# Shaping a minibinder against an EthD family reductase

The target was an EthD family reductase from unclassified Cyanobacteriota: MTVSFFAIYKVPADKAVFDAHYFGTHRQLAQAIPGLLDYRINRVVASQMGESDLHMIVELVFESHSALKAAMASPQAKVAAQDVLKFGGEVVRFYVTEPASGPVI

The starting minibinder had 72 residues: SKKEEEEKMEGILIDILFDLTLEPDLTNAELDAIEKFLLRNQKKFPDSPQIQHIIKTLLRFIAEIEEARANQ

Predicted starting complex, target first:
């Protein structure tokens, strides 16, 4: 029912500079996006390979695909996207997800 | 004005970003047209760091989509 927009960041050249901008500036821009039900910021702290190639996994939750599409058309989402491409464009990838369904066992 | 042209271009580039993310059914011909548009505008705005950064990211996304399709 809900859908999520993920921003997944590989390890940037300077983690401290990345984090300072993300938490000092970008978080406020992303929080302003209309229709946002939840905003989850996860720092990658461990991986089975030891060193992770990922730094941060961010999830923006919306009530539907229509709500996500409307949110991404907003001026607020455009401001947030411009900002993320400036500080993280070299390392970011975007995904849209929905809850997986399967047979009841 | 040059500033107005840059602001308009940035808006178009962000719309392309969301199309690449939200529209998985873009055809190879549509991706090729977007790539050509990006390369033309990369040359047209050489002194705009914001436009250059956005275009570089979008070209990378297109290359990744095309690579993923070629490996199917």
């Amino acid at each position: 029912m809900t859908v999520s927009f993920f921003a997944i960041y590989k390890v940037p050249a300077d983690k401290a500079v990345f984090d300072a901008h993300y938490f000092g500036t970008h978080r406020q821009l992303a929080q302003a996006i209309p229709g946002l039900l939840d905003y989850r910021i996860n720092r990658v702290v461990a991986s089975q390979m030891g060193e992770s190639d990922l730094h941060m996994i961010v999830e923006l939750v919306f009530e539907s695909h229509s709500a996500l599409k409307a949110a991404m058309a907003s001026p607020q989402a455009k401001v947030a996207a411009q900002d993320v491409l400036k500080f993280g464009g070299e390392v970011v990838r975007f995904y849209v997800t929905e809850p997986a369904s399967g047979p009841v066992i | 004005s040059k500033k107005e042209e840059e602001e308009k271009m940035e808006g178009i580039l962000i719309d392309i970003l969301f199309d690449l993310t939200l529209e998985p059914d873009l055809t190879n011909a549509e991706l090729d047209a977007i790539e050509k548009f990006l390369l033309r505008n990369q040359k047209k705005f050489p002194d705009s760091p914001q436009i250059q950064h956005i275009i570089k990211t979008l070209l990378r996304f297109i290359a990744e989509i095309e690579e993923a399709r070629a490996n199917q």

The site combined a helical stretch of the target with neighboring strands. Its nonpolar surface included Met72, Ala81 and Leu85 on the helical side and Phe5 and Phe94 on the strands, with the charged Lys69, Lys78, Lys86, Glu90 and Arg93 nearby. The binder met this surface mainly with helices 1 and 3.

All structures and effects described here came from computation, not from experiment. A script chose the replacements, and each design was built on and compared with the parent sequence, meaning the best one up to that point.

## Helix 1 and the charged end of helix 3

The first replacement was Glu64Arg, in binder helix 3, where the glutamate had formed a salt bridge with the target's Arg93. It was predicted to destabilize the complex. The arginine hydrogen-bonded to the backbone of target Val92 but lay against Arg93, and binder Thr21 lost touch with target Phe94. Turning an attraction into a repulsion probably cost more than the new bond returned.

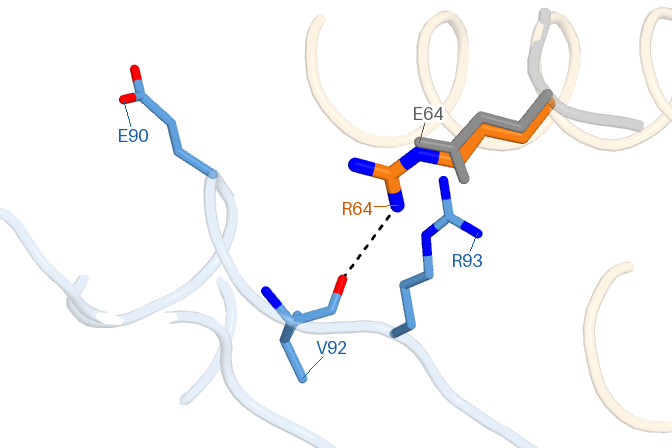
Glu64Arg is shown with the old side chain in gray, the new one in orange, and target Glu90, Val92 and Arg93 in blue. Only one of the repeated predictions is pictured each time, with dashes for its possible hydrogen bonds; only those that persist from model to model count as bonds in the text.

Leu17Arg + Arg60Ile altered both contacting helices. Leu17, in helix 1, had rested on target Leu85 and Phe94, while Arg60, in helix 3, had touched target Glu90 and hydrogen-bonded to the backbone of Gly89. The prediction was a large destabilization, with no reliable binding arrangement. Forcing a charge onto a nonpolar surface was a plausible cause, though the two effects could not be separated.

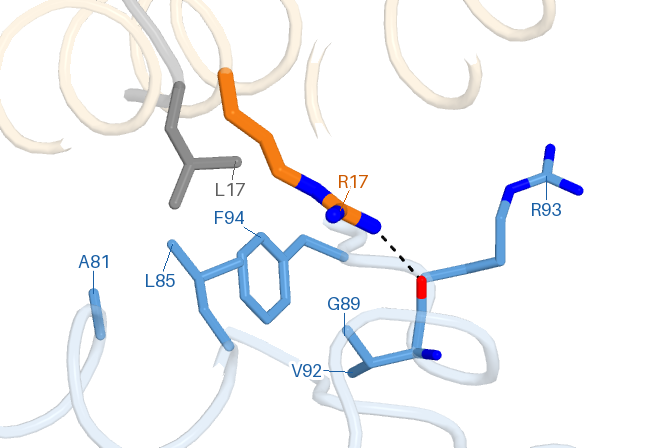
Leu17Arg is shown near target Ala81, Leu85 and Phe94.

Leu17Gln + Phe18Leu + Glu23Asp changed the same leucine, a neighboring phenylalanine that covered target Met72, Ala77 and Ala81, and a loop glutamate paired with target Lys69. Together they were predicted to destabilize the complex severely, and the binder could not be placed with confidence. Added polarity, a smaller hydrophobic side chain and a shorter acid might each have contributed.

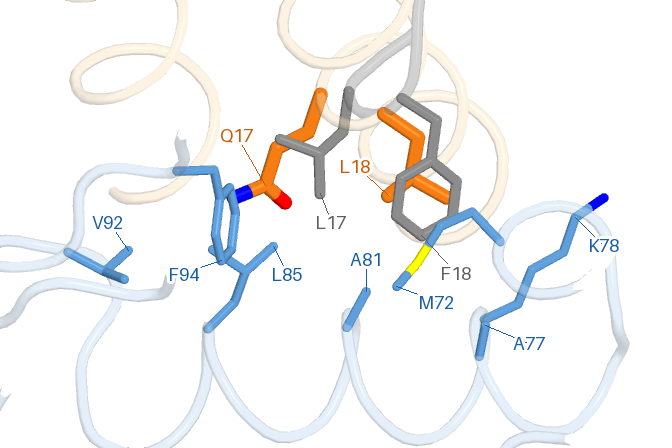
Leu17Gln and Phe18Leu appear with target Met72, Ala81, Leu85 and Phe94.

Glu10Val + Ile14Val + Leu17Gly shortened three side chains along helix 1. Glu10 had hydrogen-bonded to target Gln82, Ile14 had touched target Lys78, Ala81 and Gln82, and Leu17 had met Leu85 and Phe94. The modelled complex was destabilized. Val10 only leaned on Gln82, Val14 no longer reached Ala81, and Gly17 made no lasting contact. Lost packing and glycine's poor fit to helices were likely reasons.

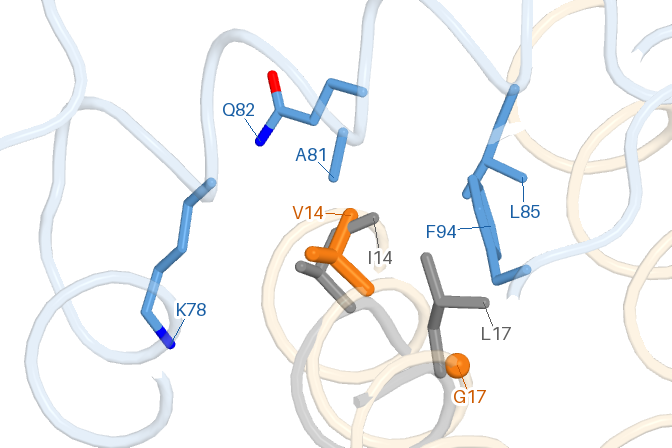
Ile14Val and Leu17Gly are shown with target Lys78, Ala81, Gln82, Leu85 and Phe94.

In Leu22Ile + Arg60Tyr, the helix 1 leucine had sat against target Leu68 and Met72, and the arginine against target Gly89 and Glu90. This design was predicted to destabilize the complex greatly. No trustworthy arrangement emerged, so there were no contacts to explain the result.

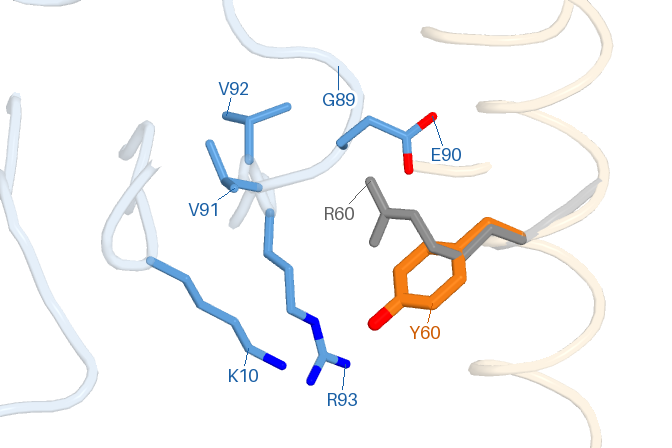
Arg60Tyr, overlaid on the parent sequence's pose, is shown near target Gly89, Glu90 and Arg93.

## Helix 3 and the target's helix-to-strand junction

Gln50Asp + Thr57Val changed two helix 3 residues: Gln50 had only grazed target Gln82 and Lys86, and Thr57 had rested on target Gly89. The pair was predicted to stabilize the complex and entered the parent sequence. Asp50 formed a salt bridge with Lys86, as did binder Glu10, while Val57 kept the Gly89 contact and binder Leu22 lost target Leu68. Better charge pairing was a reasonable explanation, although neither replacement was tested alone.

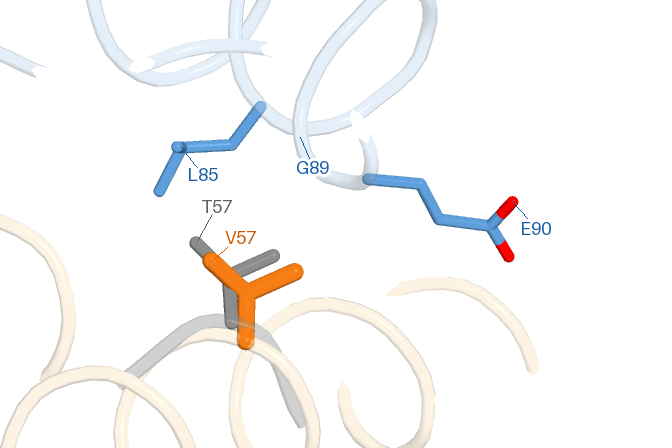
Thr57Val is shown beside target Leu85, Gly89 and Glu90.

Next came Gly11Ala + Phe61Leu. Gly11, in helix 1, had brushed target Lys78 and Gln82, and Phe61, in helix 3, had lain against target Arg93 and Phe94. The computed effect was destabilizing. Ala11 scarcely reached Gln82, Leu61 had no consistent partner, and binder His53 lost contact with target Lys86. Leucine may have lacked the reach of an aromatic ring.

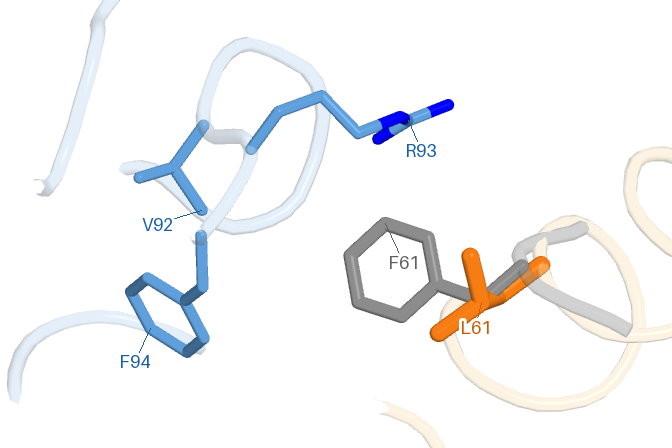
Phe61Leu appears with target Val92, Arg93 and Phe94.

Val57Tyr + Phe61Tyr put tyrosines in place of the valine on target Gly89 and the phenylalanine on target Arg93 and Phe94. Predicted to stabilize the complex, this design became the parent sequence. Tyr57 spread across target Leu85, Gly89, Val92 and Phe94 and hydrogen-bonded to the Val92 backbone, whereas Tyr61 only skimmed Phe94. Binder Leu22 regained target Leu68, but binder Glu10 and His53 let go of Lys86, and Leu17 of Leu85. The broad footprint of Tyr57 seemed to outweigh those losses.

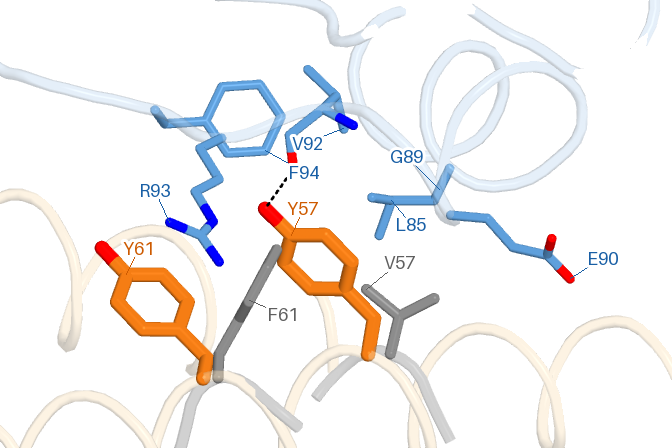
Val57Tyr and Phe61Tyr are shown with target Leu85, Gly89, Val92, Arg93 and Phe94.

Tyr57Val alone removed that wide-reaching ring and its backbone bond while leaving Tyr61 in place. The reversal was predicted to destabilize the complex. Val57 touched only target Gly89, although binder Glu10 and His53 returned to target Lys86, and Leu17 to target Leu85. This isolated the value of Tyr57 in that setting, probably a mix of packing and hydrogen bonding.

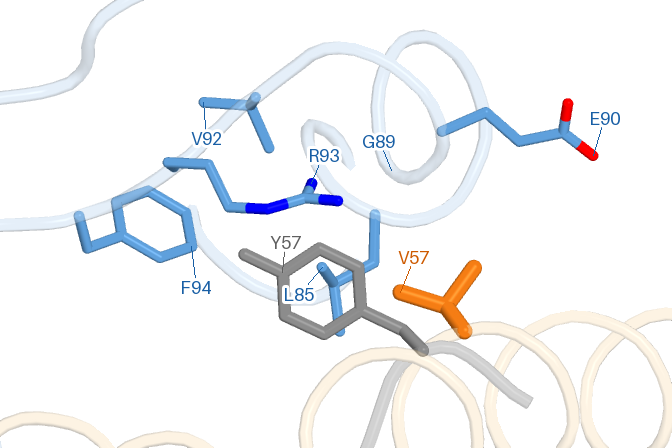
Tyr57Val is shown against target Leu85, Gly89, Val92 and Phe94.

Glu10Leu + Arg60Tyr replaced a glutamate that now hardly met target Gln82 and the arginine bonded to the backbone of target Gly89. A large destabilization was predicted. Leu10 stayed just as marginal, and Tyr60 found no steady partner. The lost hydrogen bond may have mattered, but the contacts did not fully explain the size of the effect.

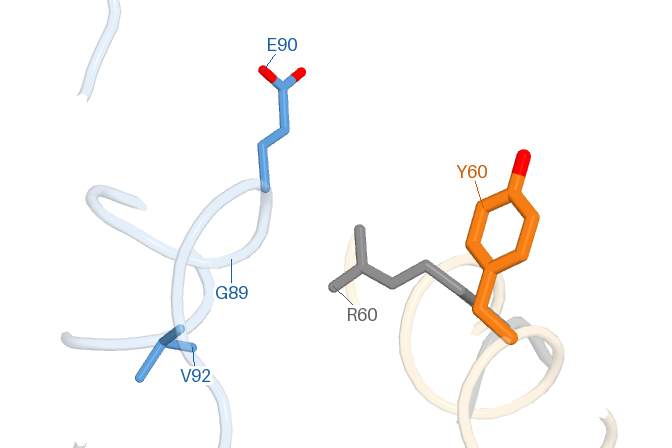
Arg60Tyr appears near target Gly89, Glu90 and Val92.

Glu6Ala + Tyr57Val combined a helix 1 position that had no lasting target contact with the tyrosine spanning target Leu85, Gly89, Val92 and Phe94. The design was predicted to destabilize the complex. Ala6 remained off the interface and Val57 reached only Gly89, while binder Leu17 recovered Leu85. As with the single reversal, losing the ring was the likely cause.

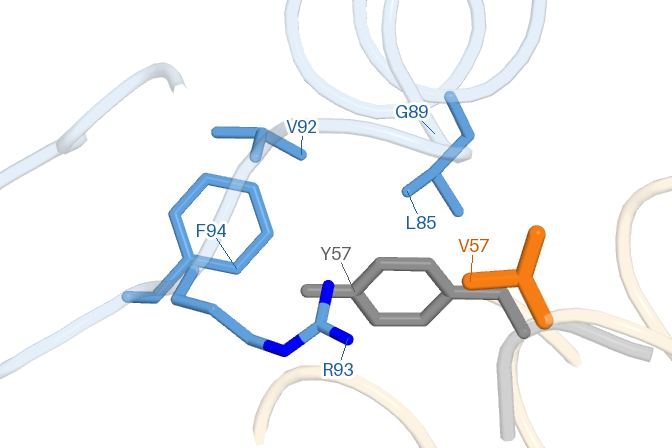
Tyr57Val is drawn with target Leu85, Gly89, Val92, Arg93 and Phe94.

## The nonpolar center and its surroundings

In Leu17Phe + Phe18Ile + Arg60Ile, Leu17 had touched target Phe94, Phe18 had covered target Met72, Ala77 and Ala81, and Arg60 had bonded to target Gly89. The combination was computed to destabilize the complex. Phe17 reached target Ala81, Val84, Leu85 and Phe94, but Ile18 kept only Met72 and Ile60 merely grazed Arg93. Among other shifts, binder Tyr57 lost Leu85 and its bond to the target backbone. These losses may have masked any benefit from the larger residue at position 17.

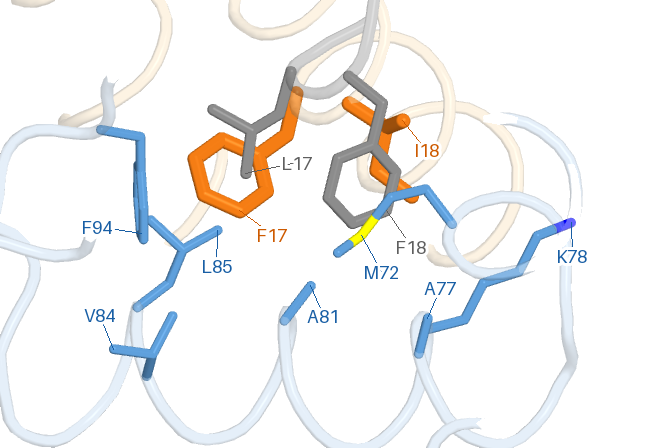
Leu17Phe and Phe18Ile are shown with target Met72, Ala77, Ala81, Val84, Leu85 and Phe94.

Gln42Lys changed a residue in binder helix 2 that had no regular contact with the target. Predicted stability was essentially unchanged, and the parent sequence was kept. The lysine made no steady contact either, presumably because it lay too far from the site.

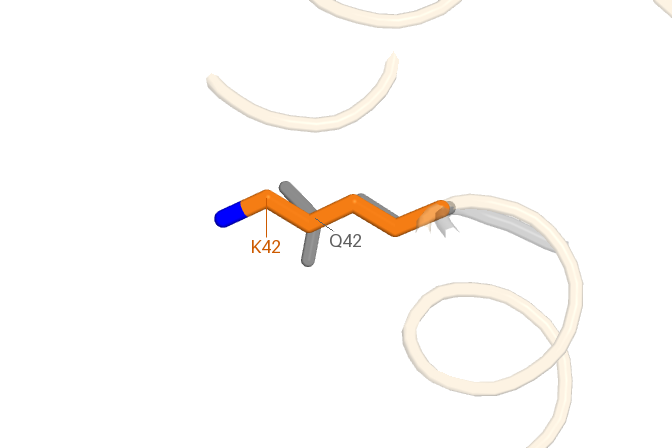
Gln42Lys is shown with no target residue close enough to draw.

Tyr57Leu + Arg60Tyr exchanged the two side chains that hydrogen-bonded to the target backbone at Val92 and Gly89. The pair was predicted to destabilize the complex. Leu57 touched target Leu85, Gly89 and Glu90 but missed Val92 and Phe94, and Tyr60 only brushed target Arg93. Binder Tyr61 picked up a bond to the Gly89 backbone, apparently too little to compensate.

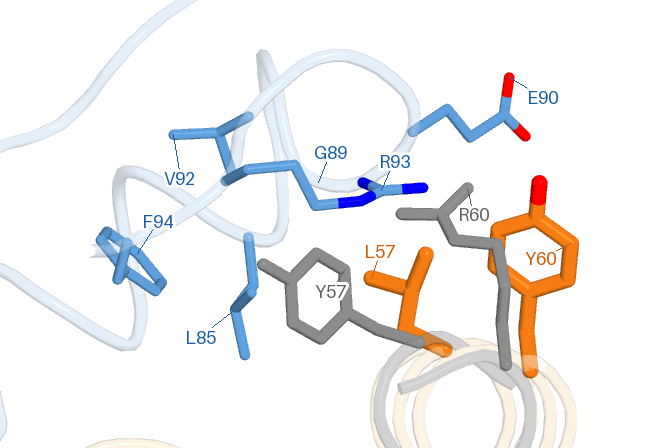
Tyr57Leu and Arg60Tyr appear with target Leu85, Gly89, Glu90, Val92 and Arg93.

Tyr57Leu + Glu64Tyr replaced the same tyrosine along with the glutamate paired to target Arg93. Here the predicted destabilization was large. Leu57 sat as before, Tyr64 hardly reached Arg93, and binder Arg60 traded its backbone bond for a salt bridge with target Glu90. Since this design and the previous one shared Leu57, the comparison suggested that tyrosine was costlier at position 64 than at 60.

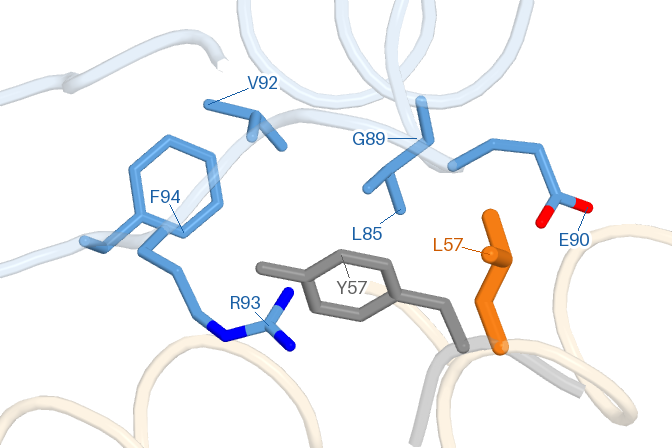
Tyr57Leu is shown near target Leu85, Gly89, Glu90 and Phe94.

Thr21Val altered a helix 1 residue that, in the parent sequence, rested on target Phe94. It was predicted to stabilize the complex and was carried forward. Val21 touched both Phe5 and Phe94 of the target. Valine has nearly the shape of threonine, with a methyl in place of the hydroxyl, so it probably suited these rings better and avoided the cost of burying a polar group.

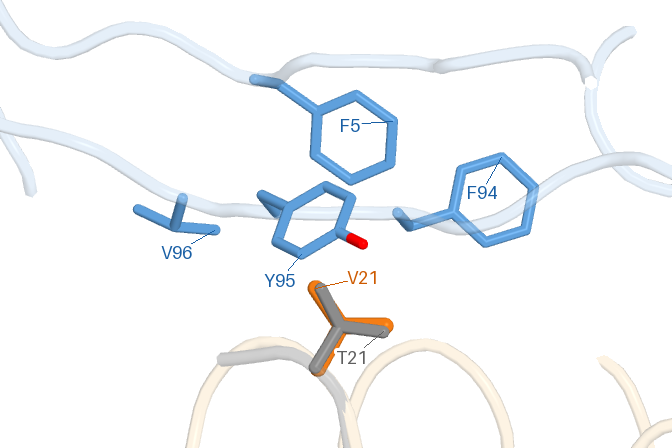
Thr21Val is shown with target Phe5, Phe94, Tyr95 and Val96.

## Around target Lys78, Leu85 and Arg93

Asp15Glu + Glu64Phe involved two salt bridges, from Asp15 in helix 1 to target Lys78 and from Glu64 to target Arg93. The modelled complex was strongly destabilized. Glu15 kept its bridge and binder Glu10 gained a hydrogen bond to target Gln82, but Phe64 made no lasting contact. The missing acid at 64 was the likelier cause, in keeping with the other replacements there.

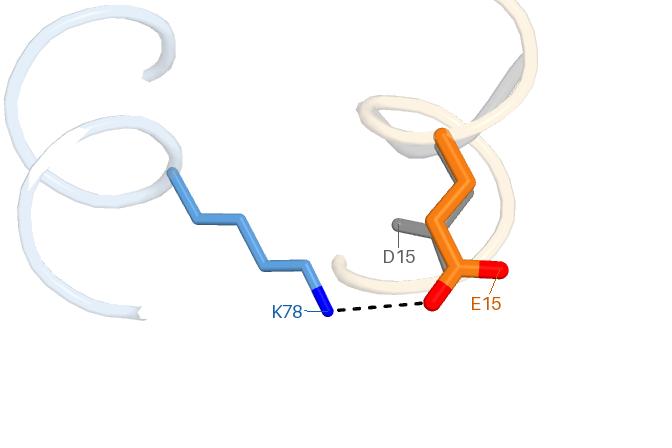
Asp15Glu is shown beside target Lys78.

Lys56Arg + Tyr57Ile changed adjacent helix 3 residues, a lysine without a steady partner and the tyrosine that reached target Val92 and Phe94. This design was predicted to destabilize the complex. Arg56 stayed unengaged, and Ile57 met only target Leu85 and Gly89. Gains elsewhere, including a salt bridge from binder Arg60 to target Glu90, seemingly did not make up for the lost strand contacts.

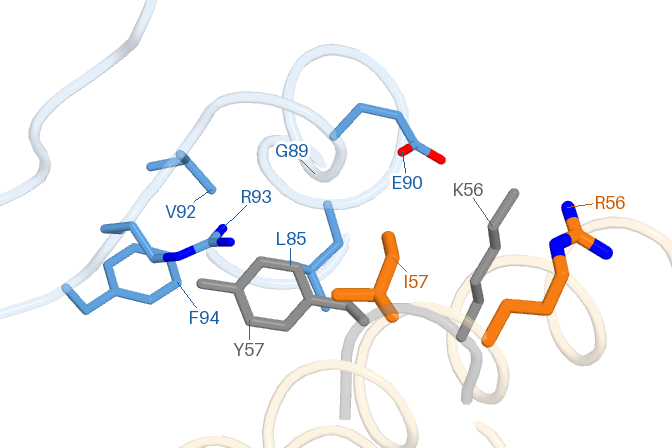
Lys56Arg and Tyr57Ile appear with target Leu85, Gly89, Val92 and Phe94.

Ile14Val + Leu17Phe + Tyr57Val shifted bulk between the helices. Ile14 had touched target Lys78, Ala81 and Gln82, Leu17 had touched target Phe94, and Tyr57 had covered target Leu85, Gly89, Val92 and Phe94. The trio was predicted to stabilize the complex and became the parent sequence. Val14 gave up Ala81 and Val57 kept only Gly89, but Phe17 now covered Ala81, Leu85 and Phe94. Binder Glu10 also engaged target Gln82 and Lys86, and Phe18 reached target Lys78. The new ring probably took over surface that the two valines vacated, which would explain why Tyr57Val fared differently in this company.

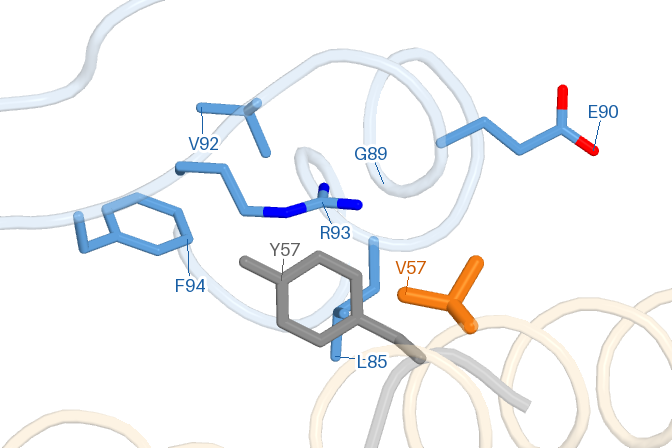
Tyr57Val is shown among target Leu85, Gly89, Val92 and Phe94.

## The whole interface

That design was the best overall, and its confidently modelled complex was predicted to be far more stable than the starting one. It carried Ile14Val + Leu17Phe + Thr21Val + Gln50Asp + Thr57Val + Phe61Tyr.

Its sequence was: SKKEEEEKMEGILVDIFFDLVLEPDLTNAELDAIEKFLLRNQKKFPDSPDIQHIIKVLLRYIAEIEEARANQ

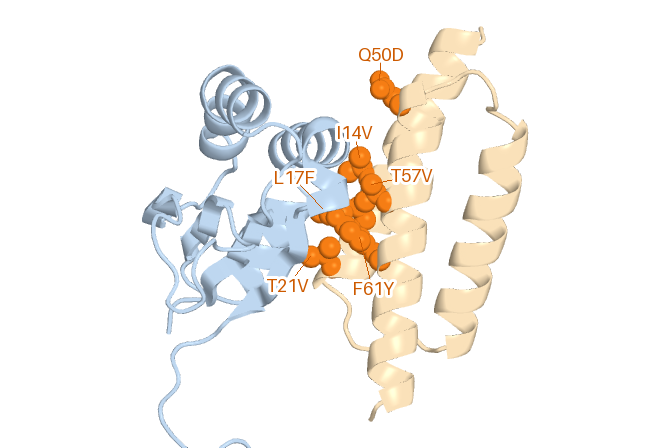
The final complex is shown with the target in pale blue, the binder in pale orange and the side chains that differ from the start as orange spheres.

The predictions favored a nonpolar face on binder helix 1: Val14, Phe17, Phe18, Val21 and Leu22 together covered the target from Leu68 and Met72 through Ala81 and Leu85 to Phe5 and Phe94. Valine was preferred to threonine at 21. They also favored an aromatic ring over target Leu85 and Phe94, supplied either by Tyr57 or, in the best design, by Phe17 accompanied by valines at 14 and 57. Helix 3 added Ile54 on target Leu85, along with hydrogen bonds from His53 and Tyr61 to the target backbone.

Around that center, the favored design met the target's positive charges with acids: binder Glu10 and Asp50 for Lys86, Asp15 for Lys78, Glu23 for Lys69 and Glu64 for Arg93. Every design that replaced Glu64 or Arg60 was predicted to be less stable. The case for Arg60 was weaker, since it was never changed alone and ended up near the like charge of target Arg93.

The predictions argued against a positive charge at binder position 64 and against shrinking Tyr57 without supplying a ring at 17. On evidence from combined replacements only, they also disfavored a polar residue or glycine at 17 and an aliphatic side chain in place of the ring at 18 or 61.